# Redesigning an antibody Fv against a bacterial rhodanese domain

The target is the rhodanese domain of tRNA 2-selenouridine synthase from *Shewanella baltica*.

Target sequence: FLNQHPIMDVRAPIEFTRGAFPNSTNLPLMLDSEREKVGTCYKQSGQQAAIALGHSLVNGPIKQQRIEAWTSYVKANPNAYLYCFRGGLRSQLTQQWLKEAGVEVPYIQGGYKAMRQYLIGVIE

Starting antibody Fv, with heavy-chain residues marked H:, light-chain residues marked L:, and each chain numbered sequentially: VH: QVQLVESGGGSVQPGRSLRLSCEASGFTFSDYEMHWVRQPPGKGLEWVSSIARDPDSTAYADSVKGRFTISRDNARNSLYLQMNSLRLEDTAFYYCAKAVLDLEDFTFYFDYWGQGTLVTVSS VL: QSVLTQPPSASGTPGQRVTISCSGSSSNIGTNPVYWYQQLPGTAPKLLIYRDDERPSGVPDRFSGSRSGTSASLAISGLRSEDEADYYCAAQDLGETVIMVFGTGTKVTVL

Co-folded model of the target and the binder:
């Protein structure tokens, strides 16, 4: 599977730098500065405020730029999958926005965490 | 050791008010989002309200919105729930709960709960 | 307020494995991690499993969790009499109000 499919890692760049699968390309949903702002907002004001801030930071032309990076990657790599850490909101939002742009991309259930655990199990 | 102790429950008639308190110890209260969760006797858990570290950032279940007000006093390590216009369906054990934020997924869970205080609304 | 669906009861004899299912939707379990709470008779809930499959300190490894699609599962291996309790799954729901939704609860009986 991993050798056969190109993979989009939609995690923030700092997450990708600390560990990513081979054959993956970092095409983040949120940049490091955006993730930090959303995280600070979450700590201070809760999840509702943090989600609203995330949408305000990645919106309009910025959102379109992110979608175009993803669609360009999928056009060059038609069997692509996407992932984030746990296959949660970031993967589902990315998949939703791609679908709204006319592109279907599956995501890896359980994300980086599940893939890493599978590979550790294979080596043992 | 984390402790959460609720008080202020009791029996009241419909339309009346009660104020619940939750006293916290064993952690830095002002660093944590706090919640109220209720459980009608013999039934399941239902989320009621939350208040972030910023006391102006509050949320409420639709069933209590406009009637209940959550607040906190960080200097006293205290969480409050003002319950106005009480109804029969508000009868429940009320728990305060300490939230731990998971910044990886922007979710939360409750690592500690109080013992609960019973509110009974009856004619 | 949405709820997660659990079987109302499960039972086993000491030493057996008991599994509790938790069924939700794409707006809760499908998007967010699942948490499990144990409520012993007459007591407050206690965190049992967080982040789908992780155990807090002090929770025995005979408790395990998993999440797949819009469903989650709690397994109790080596069932003991002290495991007789109500078990609730929970997840955040991304509806109009972002809240924690709980499962309907499962009473585990040790025979």

Nothing here was measured in a laboratory: the structures are computed, and every effect on binding is called from a structure prediction model's own rating of the interface.

## 1. H:R53K with L:E96P

The starting design is the first reference. In its CDR-H2, H:Arg53 packs on target Gln44 and shares a backbone-to-backbone hydrogen bond with it. L:Glu96, in CDR-L3, only grazes target Gln48.

With H:R53K and L:E96P, the overall complex is predicted to be just as tightly bound, so the reference stays. H:Lys53 keeps both contacts with Gln44, and L:Pro96 still grazes Gln48. Elsewhere, H:Glu104 loses its salt bridge with Arg35, and H:Phe106 loses a backbone hydrogen bond to Tyr42. Lysine preserves the positive charge of arginine, which probably explains why so little changes at H:53.

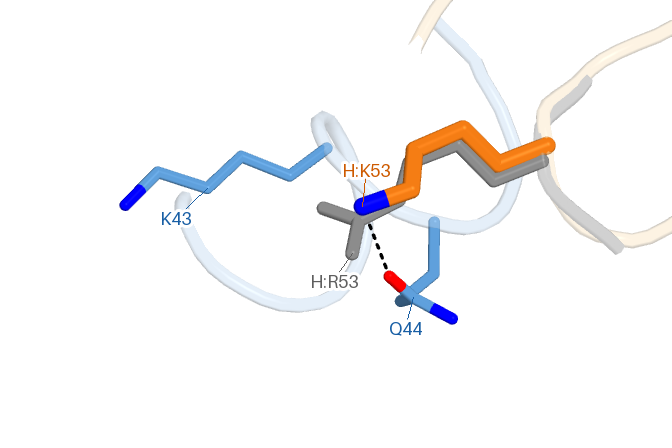
H:R53K beside target residues Lys43 and Gln44, with the old side chain in gray, the new one in orange and the target in blue. In every panel, a dashed line is a polar contact in that particular model; the discussion ignores those that don't recur across predictions.

## 2. H:R53I with H:D105E

The same H:Arg53 is replaced again, this time together with H:Asp105 in CDR-H3, which packs on target Arg86 and forms a salt bridge with it.

For the binder in complex with the target, this pair is predicted to be an affinity-neutral change, and the reference is kept. H:Ile53 packs on Lys43 and Gln44 but lacks the backbone hydrogen bond. H:Glu105 retains both the packing and the salt bridge with Arg86, as expected from an unchanged charge. H:Phe106 moves from Val38 toward Gln47 and Ala50, so small gains and losses may cancel.

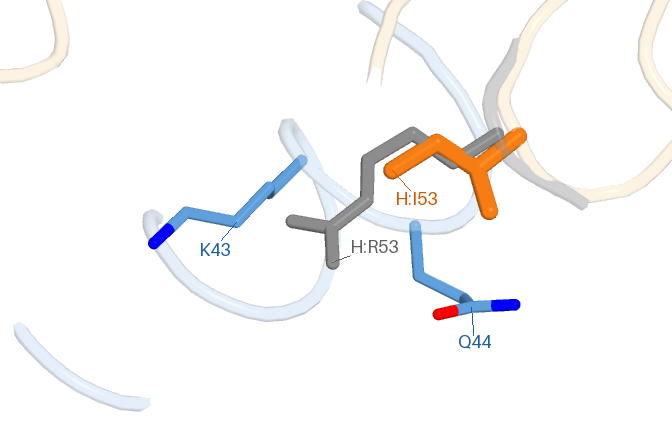
H:R53I beside target residues Lys43 and Gln44.

## 3. H:A52T with H:L101F

H:Ala52, in CDR-H2, packs on target Ser45. H:Leu101, in CDR-H3, packs on Tyr42 and Lys43.

Binding outlook for H:A52T with H:L101F: likely neutral, with no change of reference. The binder nevertheless shifts on the target. H:Phe101 now packs on Val38, Tyr42, Gln47, Ala50 and Ile51, while H:Thr52 makes only slight contact with Ser45 and Gly46. H:Arg53 and H:Asp54 both lose their backbone pairing with Gln44. The larger aromatic ring reaches more of the surface, but that gain is plausibly offset by the losses in CDR-H2.

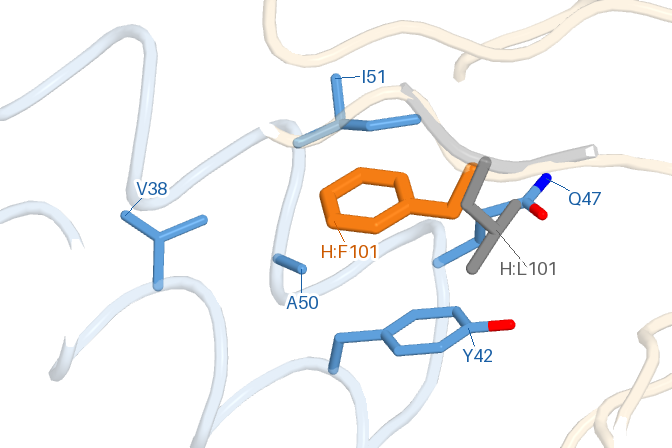
H:L101F beside target residues Val38, Tyr42, Gln47, Ala50 and Ile51, with the old binder laid onto the new pose.

## 4. H:E104Y with L:E54Y

H:Glu104, in CDR-H3, forms salt bridges with target Arg35 and Arg90 and packs on Phe85, although Glu15 brings a like charge close by. L:Glu54, in CDR-L2, forms a salt bridge with Lys113.

The predicted effect of this pair on binding, judged against the reference, is a reduction, so neither substitution is carried forward. The model gives no placement reliable enough to read new contacts from. Each tyrosine removes an acid that had a basic partner, which may contribute, but the two effects cannot be separated.

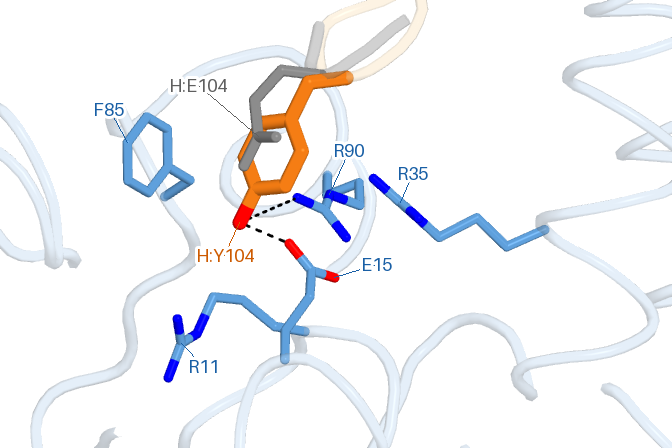
H:E104Y beside target residues Arg11, Glu15, Arg35, Phe85 and Arg90.

## 5. H:D105E with L:G30L

H:Asp105, with its packing and salt bridge to target Arg86, is changed alongside L:Gly30 in CDR-L1, whose backbone hydrogen-bonds to Gln92.

Introduced into the binder, the pair gives a predicted affinity that is improved. Both substitutions are carried into the new reference. H:Glu105 packs on Phe85 and Arg86, without the earlier salt bridge. The backbone of L:Leu30 now bonds to Tyr107, and H:Phe106 gains packing on Leu89. Other contacts disappear, so the contacts do not clearly explain the gain, nor which substitution matters more.

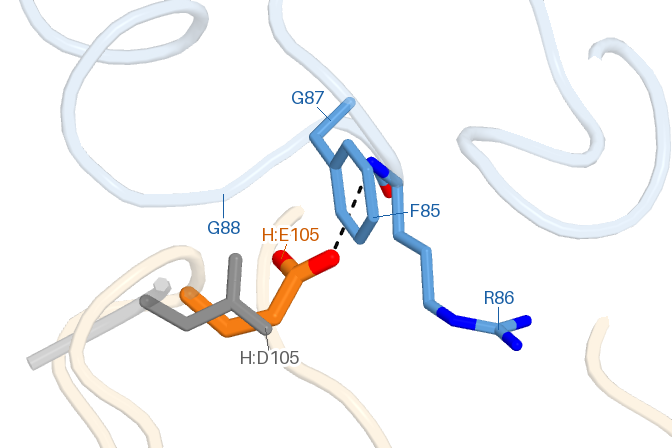
H:D105E beside target residues Phe85, Arg86, Gly87 and Gly88.

## 6. H:E104S with L:Q92E

In this reference, H:Glu104 packs on target Phe85 and sits near the like-charged Glu15; its salt bridges are gone. L:Gln92, in CDR-L3, hydrogen-bonds to Gln47 through its side chain.

Predicted consequence of H:E104S with L:Q92E: severely weakened binding. The reference is unchanged. No trustworthy arrangement emerges, so the new contacts are unknown. The light-chain substitution puts a negative charge where a neutral amide had been, but nothing here shows whether that, the serine, or both are responsible.

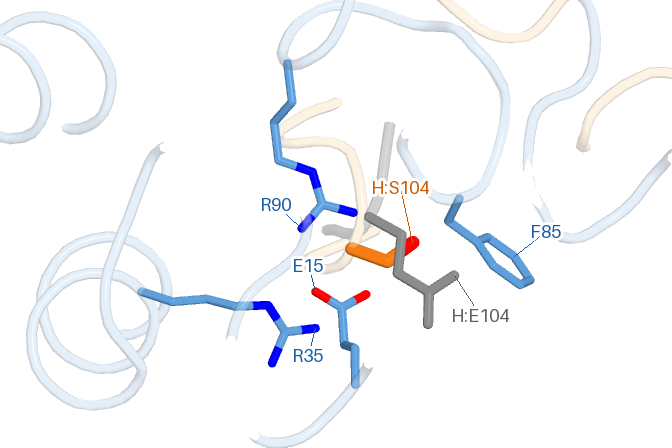
H:E104S beside target residues Glu15, Arg35, Phe85 and Arg90.

## 7. H:F108Q

H:Phe108, near the end of CDR-H3, is changed alone. It only brushes target Tyr42.

With H:F108Q, the overall complex is predicted to be more loosely bound, and the reference keeps its phenylalanine. H:Gln108 brushes Tyr42 in much the same way. The differences lie elsewhere: H:Phe106 loses its packing on Leu89 and L:Leu30 its backbone bond to Tyr107, while a few other contacts appear. Replacing a nonpolar aromatic side chain with a polar one may disturb the loop more than the direct contact.

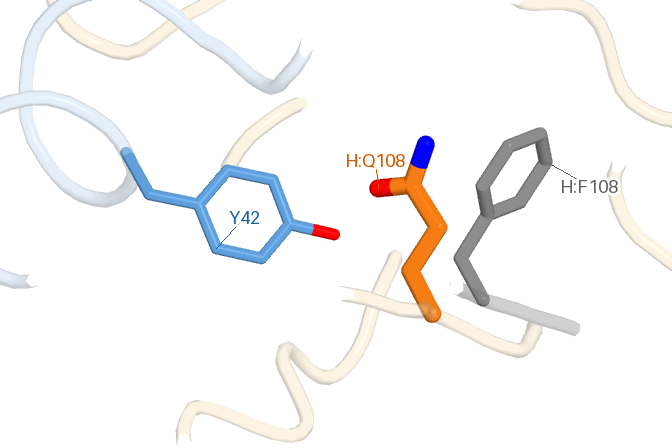
H:F108Q beside target residue Tyr42.

## 8. H:A52H with H:S57H

Both positions lie in CDR-H2, and both H:Ala52 and H:Ser57 pack on target Ser45.

For the binder in complex with the target, this double variant is predicted to be a strongly affinity-reducing change. The small residues stay in the reference. The modelled complex is too uncertain to assign contacts to either histidine. Histidine is much larger than alanine or serine, so crowding near Ser45 is a plausible cause.

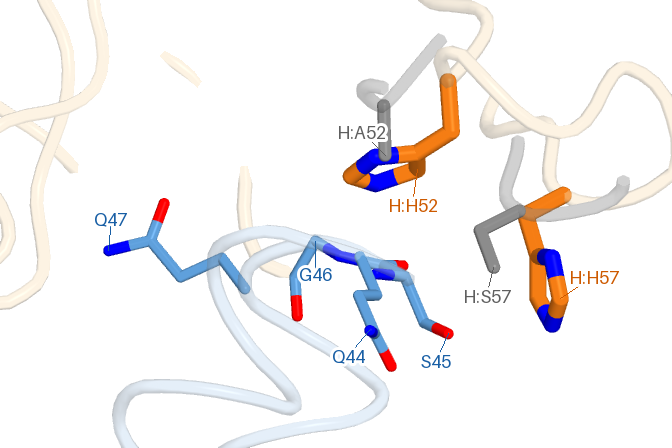
H:A52H and H:S57H beside target residues Gln44, Ser45, Gly46 and Gln47.

## 9. H:A52S with H:S57Q

The same two contacts with target Ser45 are tested with a different pair: a small serine at H:52 and a longer, polar glutamine at H:57.

Binding outlook for H:A52S with H:S57Q: likely strongly negative. The reference stands. Again the model commits to no dependable interface. Serine is only slightly larger than alanine, so the bulk of H:Gln57 is the likelier problem, though no variant tests it alone.

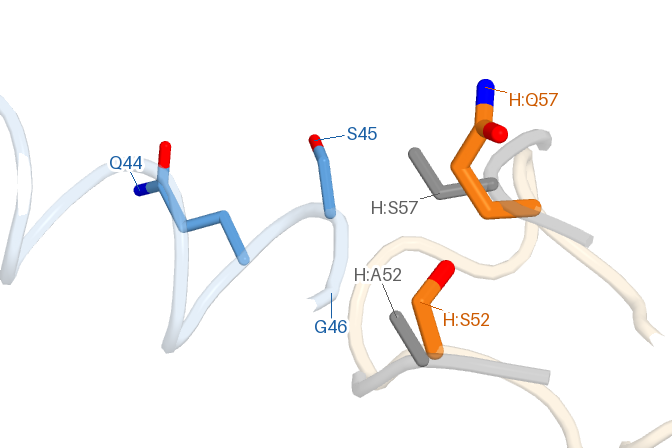
H:A52S and H:S57Q beside target residues Gln44, Ser45 and Gly46.

## 10. H:L103M

H:Leu103, in CDR-H3, packs on target Tyr42 and Lys43. It is the only residue changed.

The predicted effect of H:L103M on binding, judged against the reference, is an improvement, and methionine is carried forward. H:Met103 still packs on Tyr42 and Lys43, adds Gly39, and makes a backbone hydrogen bond to Arg35. The backbone of H:Glu104 also bonds to Arg90. Methionine is nonpolar like leucine but longer and unbranched, which may let it cover more of this helical surface.

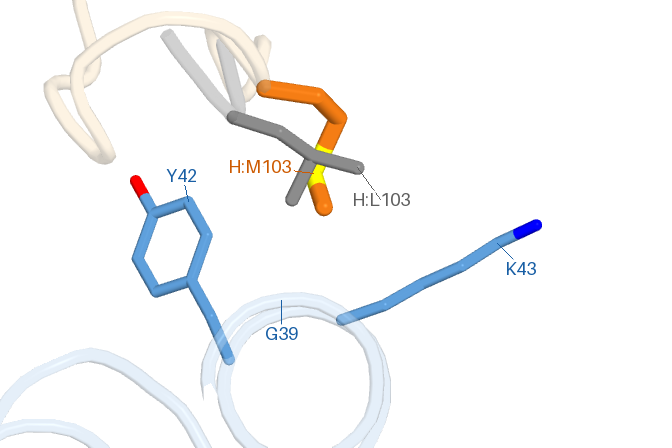
H:L103M beside target residues Gly39, Tyr42 and Lys43.

## 11. H:R53E

In the current reference, H:Arg53 packs on target Lys43 and Gln44, with its positive charge close to that of Lys43.

Introduced into the binder, H:R53E gives a predicted affinity that is badly compromised, so arginine remains. No confident contacts can be assigned to H:Glu53. Simple charge pairing does not explain the result, since a glutamate near Lys43 might have been expected to help.

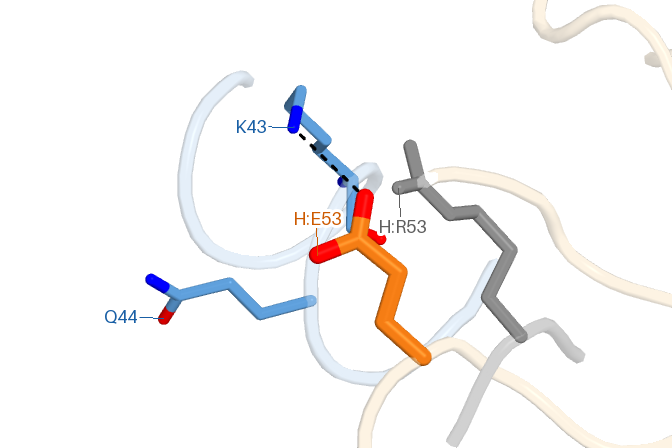
H:R53E beside target residues Lys43 and Gln44.

## 12. L:T31V with L:L94R

L:Thr31, in CDR-L1, pairs backbone to backbone with target Gly88 and packs on Ser91, Gln92 and Gln95. L:Leu94, in CDR-L3, packs on Gln92.

Predicted consequence of L:T31V with L:L94R: weakened binding. Neither substitution is retained. L:Val31 keeps only its packing on Gln92, and L:Arg94 just skims Leu89. H:Met103 and H:Glu104 also lose their backbone bonds to Arg35 and Arg90. A new salt bridge between L:Asp52 and Arg86 does not appear to compensate for these losses.

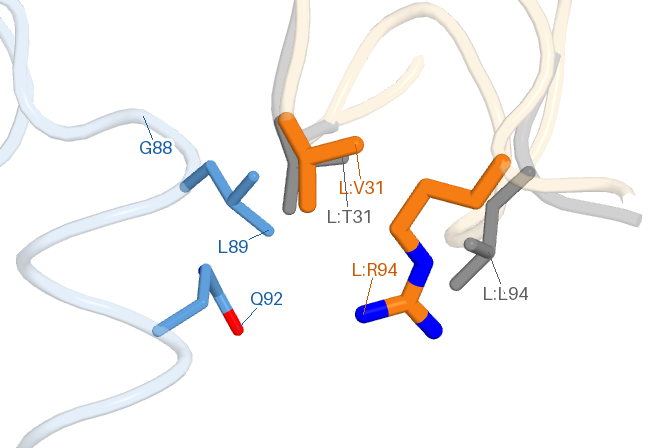
L:T31V and L:L94R beside target residues Gly88, Leu89 and Gln92, with the old binder laid onto the new pose.

## 13. H:E104Y with L:D53E

H:Glu104 packs on target Phe85, and its backbone bonds to Arg90. L:Asp53, in CDR-L2, comes only marginally close to Arg86 and Lys113.

With H:E104Y and L:D53E, the overall complex is predicted to be just as tightly bound, and the reference does not change. H:Tyr104 keeps the backbone bond to Arg90 but not the packing on Phe85, while L:Glu53 has no lasting contact. H:Glu105 gains contacts with Phe85 and Arg86 as it loses others with Gly88 and Arg90, an exchange that may leave the balance level.

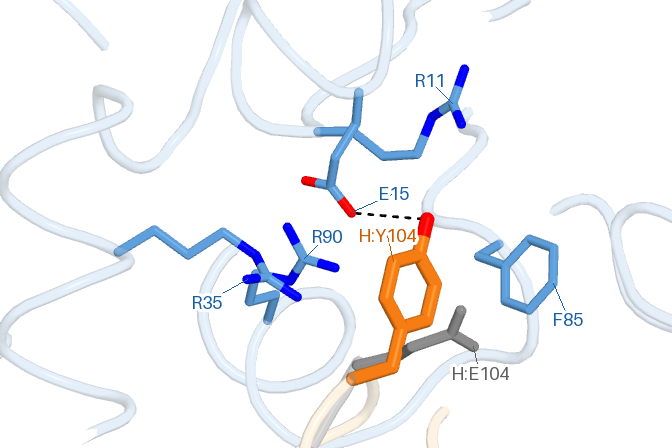
H:E104Y beside target residues Arg11, Glu15, Arg35, Phe85 and Arg90.

## 14. H:R53K with H:E105D

H:Arg53 packs on target Lys43 and Gln44. H:Glu105 packs on Gly87 and Gly88, pairs with the backbone of Leu89, and forms a salt bridge with Arg90.

For the binder in complex with the target, this pair is predicted to be an affinity-enhancing change. Both substitutions enter the reference, returning H:105 to its starting aspartate. H:Lys53 regains the backbone pairing with Gln44. H:Asp105 keeps the salt bridge, and its side chain hydrogen-bonds to the backbone of Gly88, Arg90 and Ser91. The shorter acid may suit this loop better here, although the two contributions are not separated.

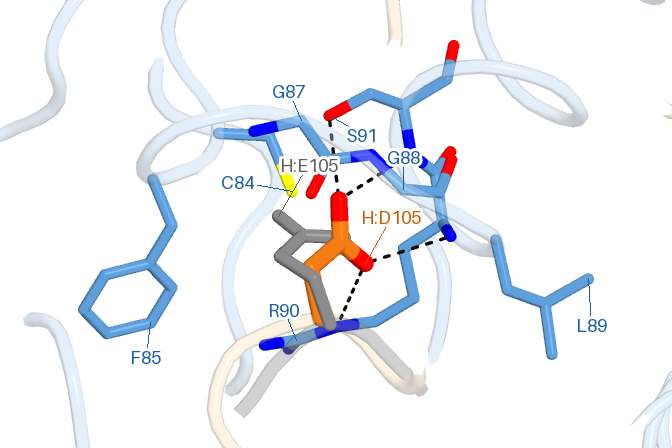
H:E105D beside target residues Cys84, Phe85, Gly87, Gly88, Leu89, Arg90 and Ser91.

## 15. H:A52Q with H:F108R

H:Ala52 packs on target Ser45, and H:Phe108 lies at the edge of contact with Tyr42 and Gln47.

Binding outlook for H:A52Q with H:F108R: likely strongly negative, so both original residues stay. The prediction offers no dependable view of the new side chains. Both replacements are polar, and H:Gln52 is also much bulkier than alanine; either change could be harmful.

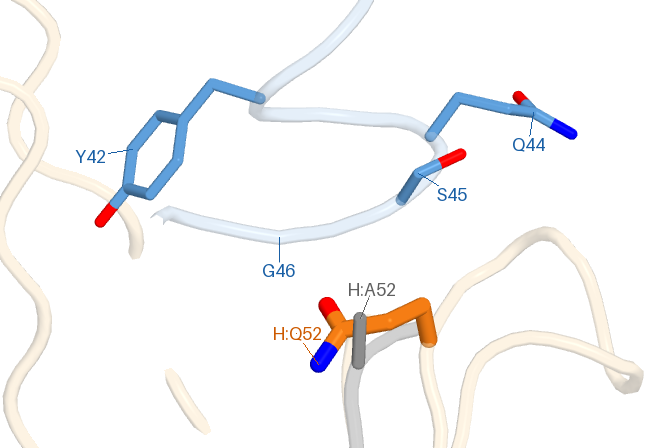
H:A52Q beside target residues Tyr42, Gln44, Ser45 and Gly46.

## 16. H:L101F

H:Leu101 packs on target Tyr42 and Lys43. This variant applies the phenylalanine substitution without any change at H:52.

The predicted effect of H:L101F on binding, judged against the reference, is a large reduction, and leucine is retained. The contacts of H:Phe101 cannot be read with confidence. The bulkier ring may not fit the present arrangement; in variant 3 it came with H:A52T and a shifted pose.

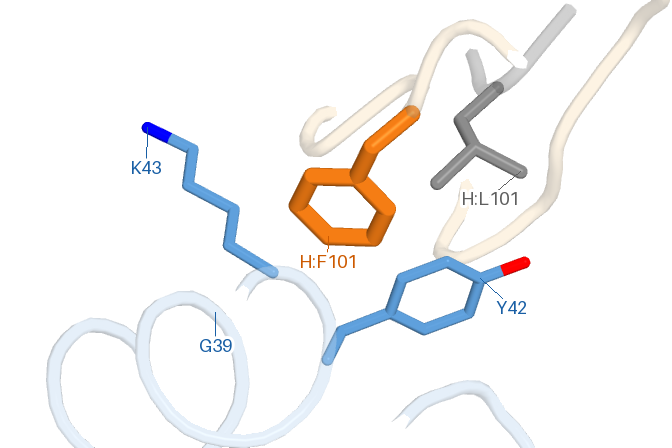
H:L101F beside target residues Gly39, Tyr42 and Lys43.

## 17. H:E104N with L:P33V

H:Glu104 packs on target Phe85, with a backbone bond to Arg90. L:Pro33, in CDR-L1, packs on Arg86 and Gly87.

Introduced into the binder, H:E104N with L:P33V gives a predicted affinity that is improved, and both substitutions are carried forward. H:Asn104 keeps the backbone bond to Arg90 but loses the packing on Phe85. L:Val33 packs on Arg86 and pairs backbone to backbone with Gly87. Proline limits backbone hydrogen bonding, so valine may help through that new pairing, though the variant does not isolate it.

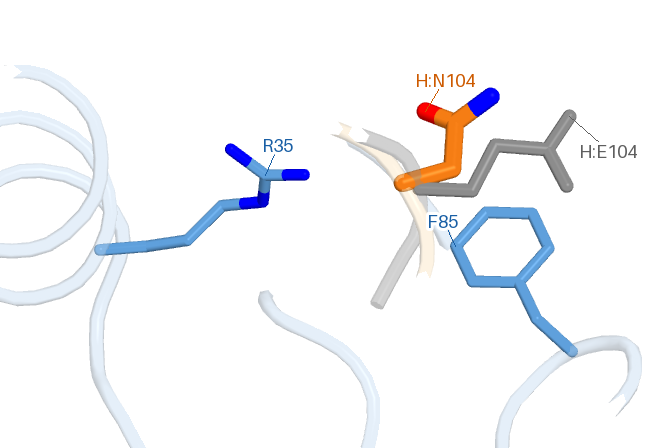
H:E104N beside target residues Arg35 and Phe85.

## The final design

This last reference is the overall best, predicted to bind far better than the starting design. It differs by H:R53K, H:L103M, H:E104N, L:G30L and L:P33V.

Final sequence: VH: QVQLVESGGGSVQPGRSLRLSCEASGFTFSDYEMHWVRQPPGKGLEWVSSIAKDPDSTAYADSVKGRFTISRDNARNSLYLQMNSLRLEDTAFYYCAKAVLDMNDFTFYFDYWGQGTLVTVSS VL: QSVLTQPPSASGTPGQRVTISCSGSSSNILTNVVYWYQQLPGTAPKLLIYRDDERPSGVPDRFSGSRSGTSASLAISGLRSEDEADYYCAAQDLGETVIMVFGTGTKVTVL

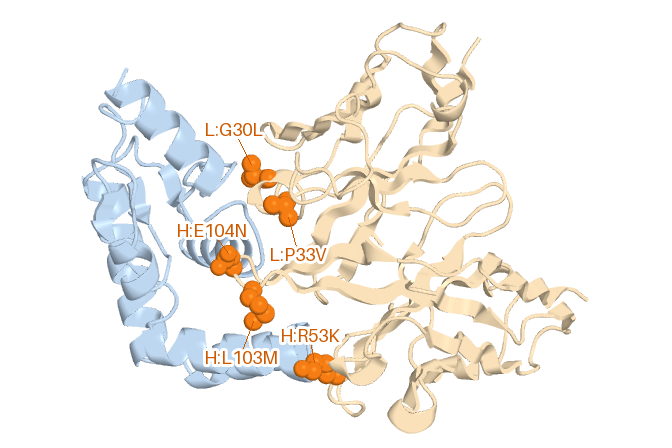
The whole final complex, with the target in pale blue, the binder in pale orange, and the side chains that differ from the start as orange spheres.

## What this target wants from a binder

The predictions favor a heavy chain that places nonpolar side chains on the helical surface around Tyr42 and Lys43. H:Met103 has the clearest support, because it was tested alone. H:Leu101 is preferred over phenylalanine in the later reference, though phenylalanine was tolerated earlier beside H:Thr52. H:Phe108 is worth keeping even though it touches little.

Near Ser45, small residues at H:52 and H:57 are the safer choice. Every variant with a larger residue at H:57, or with histidine or glutamine at H:52, fared much worse, but always as part of a pair. At H:53, lysine is favored, arginine and isoleucine are workable, and glutamate is best avoided.

The loop from Arg86 to Ser91 suits a short acid at H:105, whose side chain can bond to the loop's backbone; glutamate also served in some settings. H:104 depends on context: asparagine arrived with a gain, tyrosine gave mixed results, and serine came with a large loss, each time alongside a light-chain change.

On the light chain, L:Thr31 and L:Val33 pair with the loop's backbone, L:Leu94 packs on Gln92 and Gln96, and the acids L:Asp53 and L:Glu54 face Arg86, with L:Asp53 also reaching Lys113. The predictions favor keeping these features, and keeping L:Gln92 neutral, though no light-chain substitution was tested alone.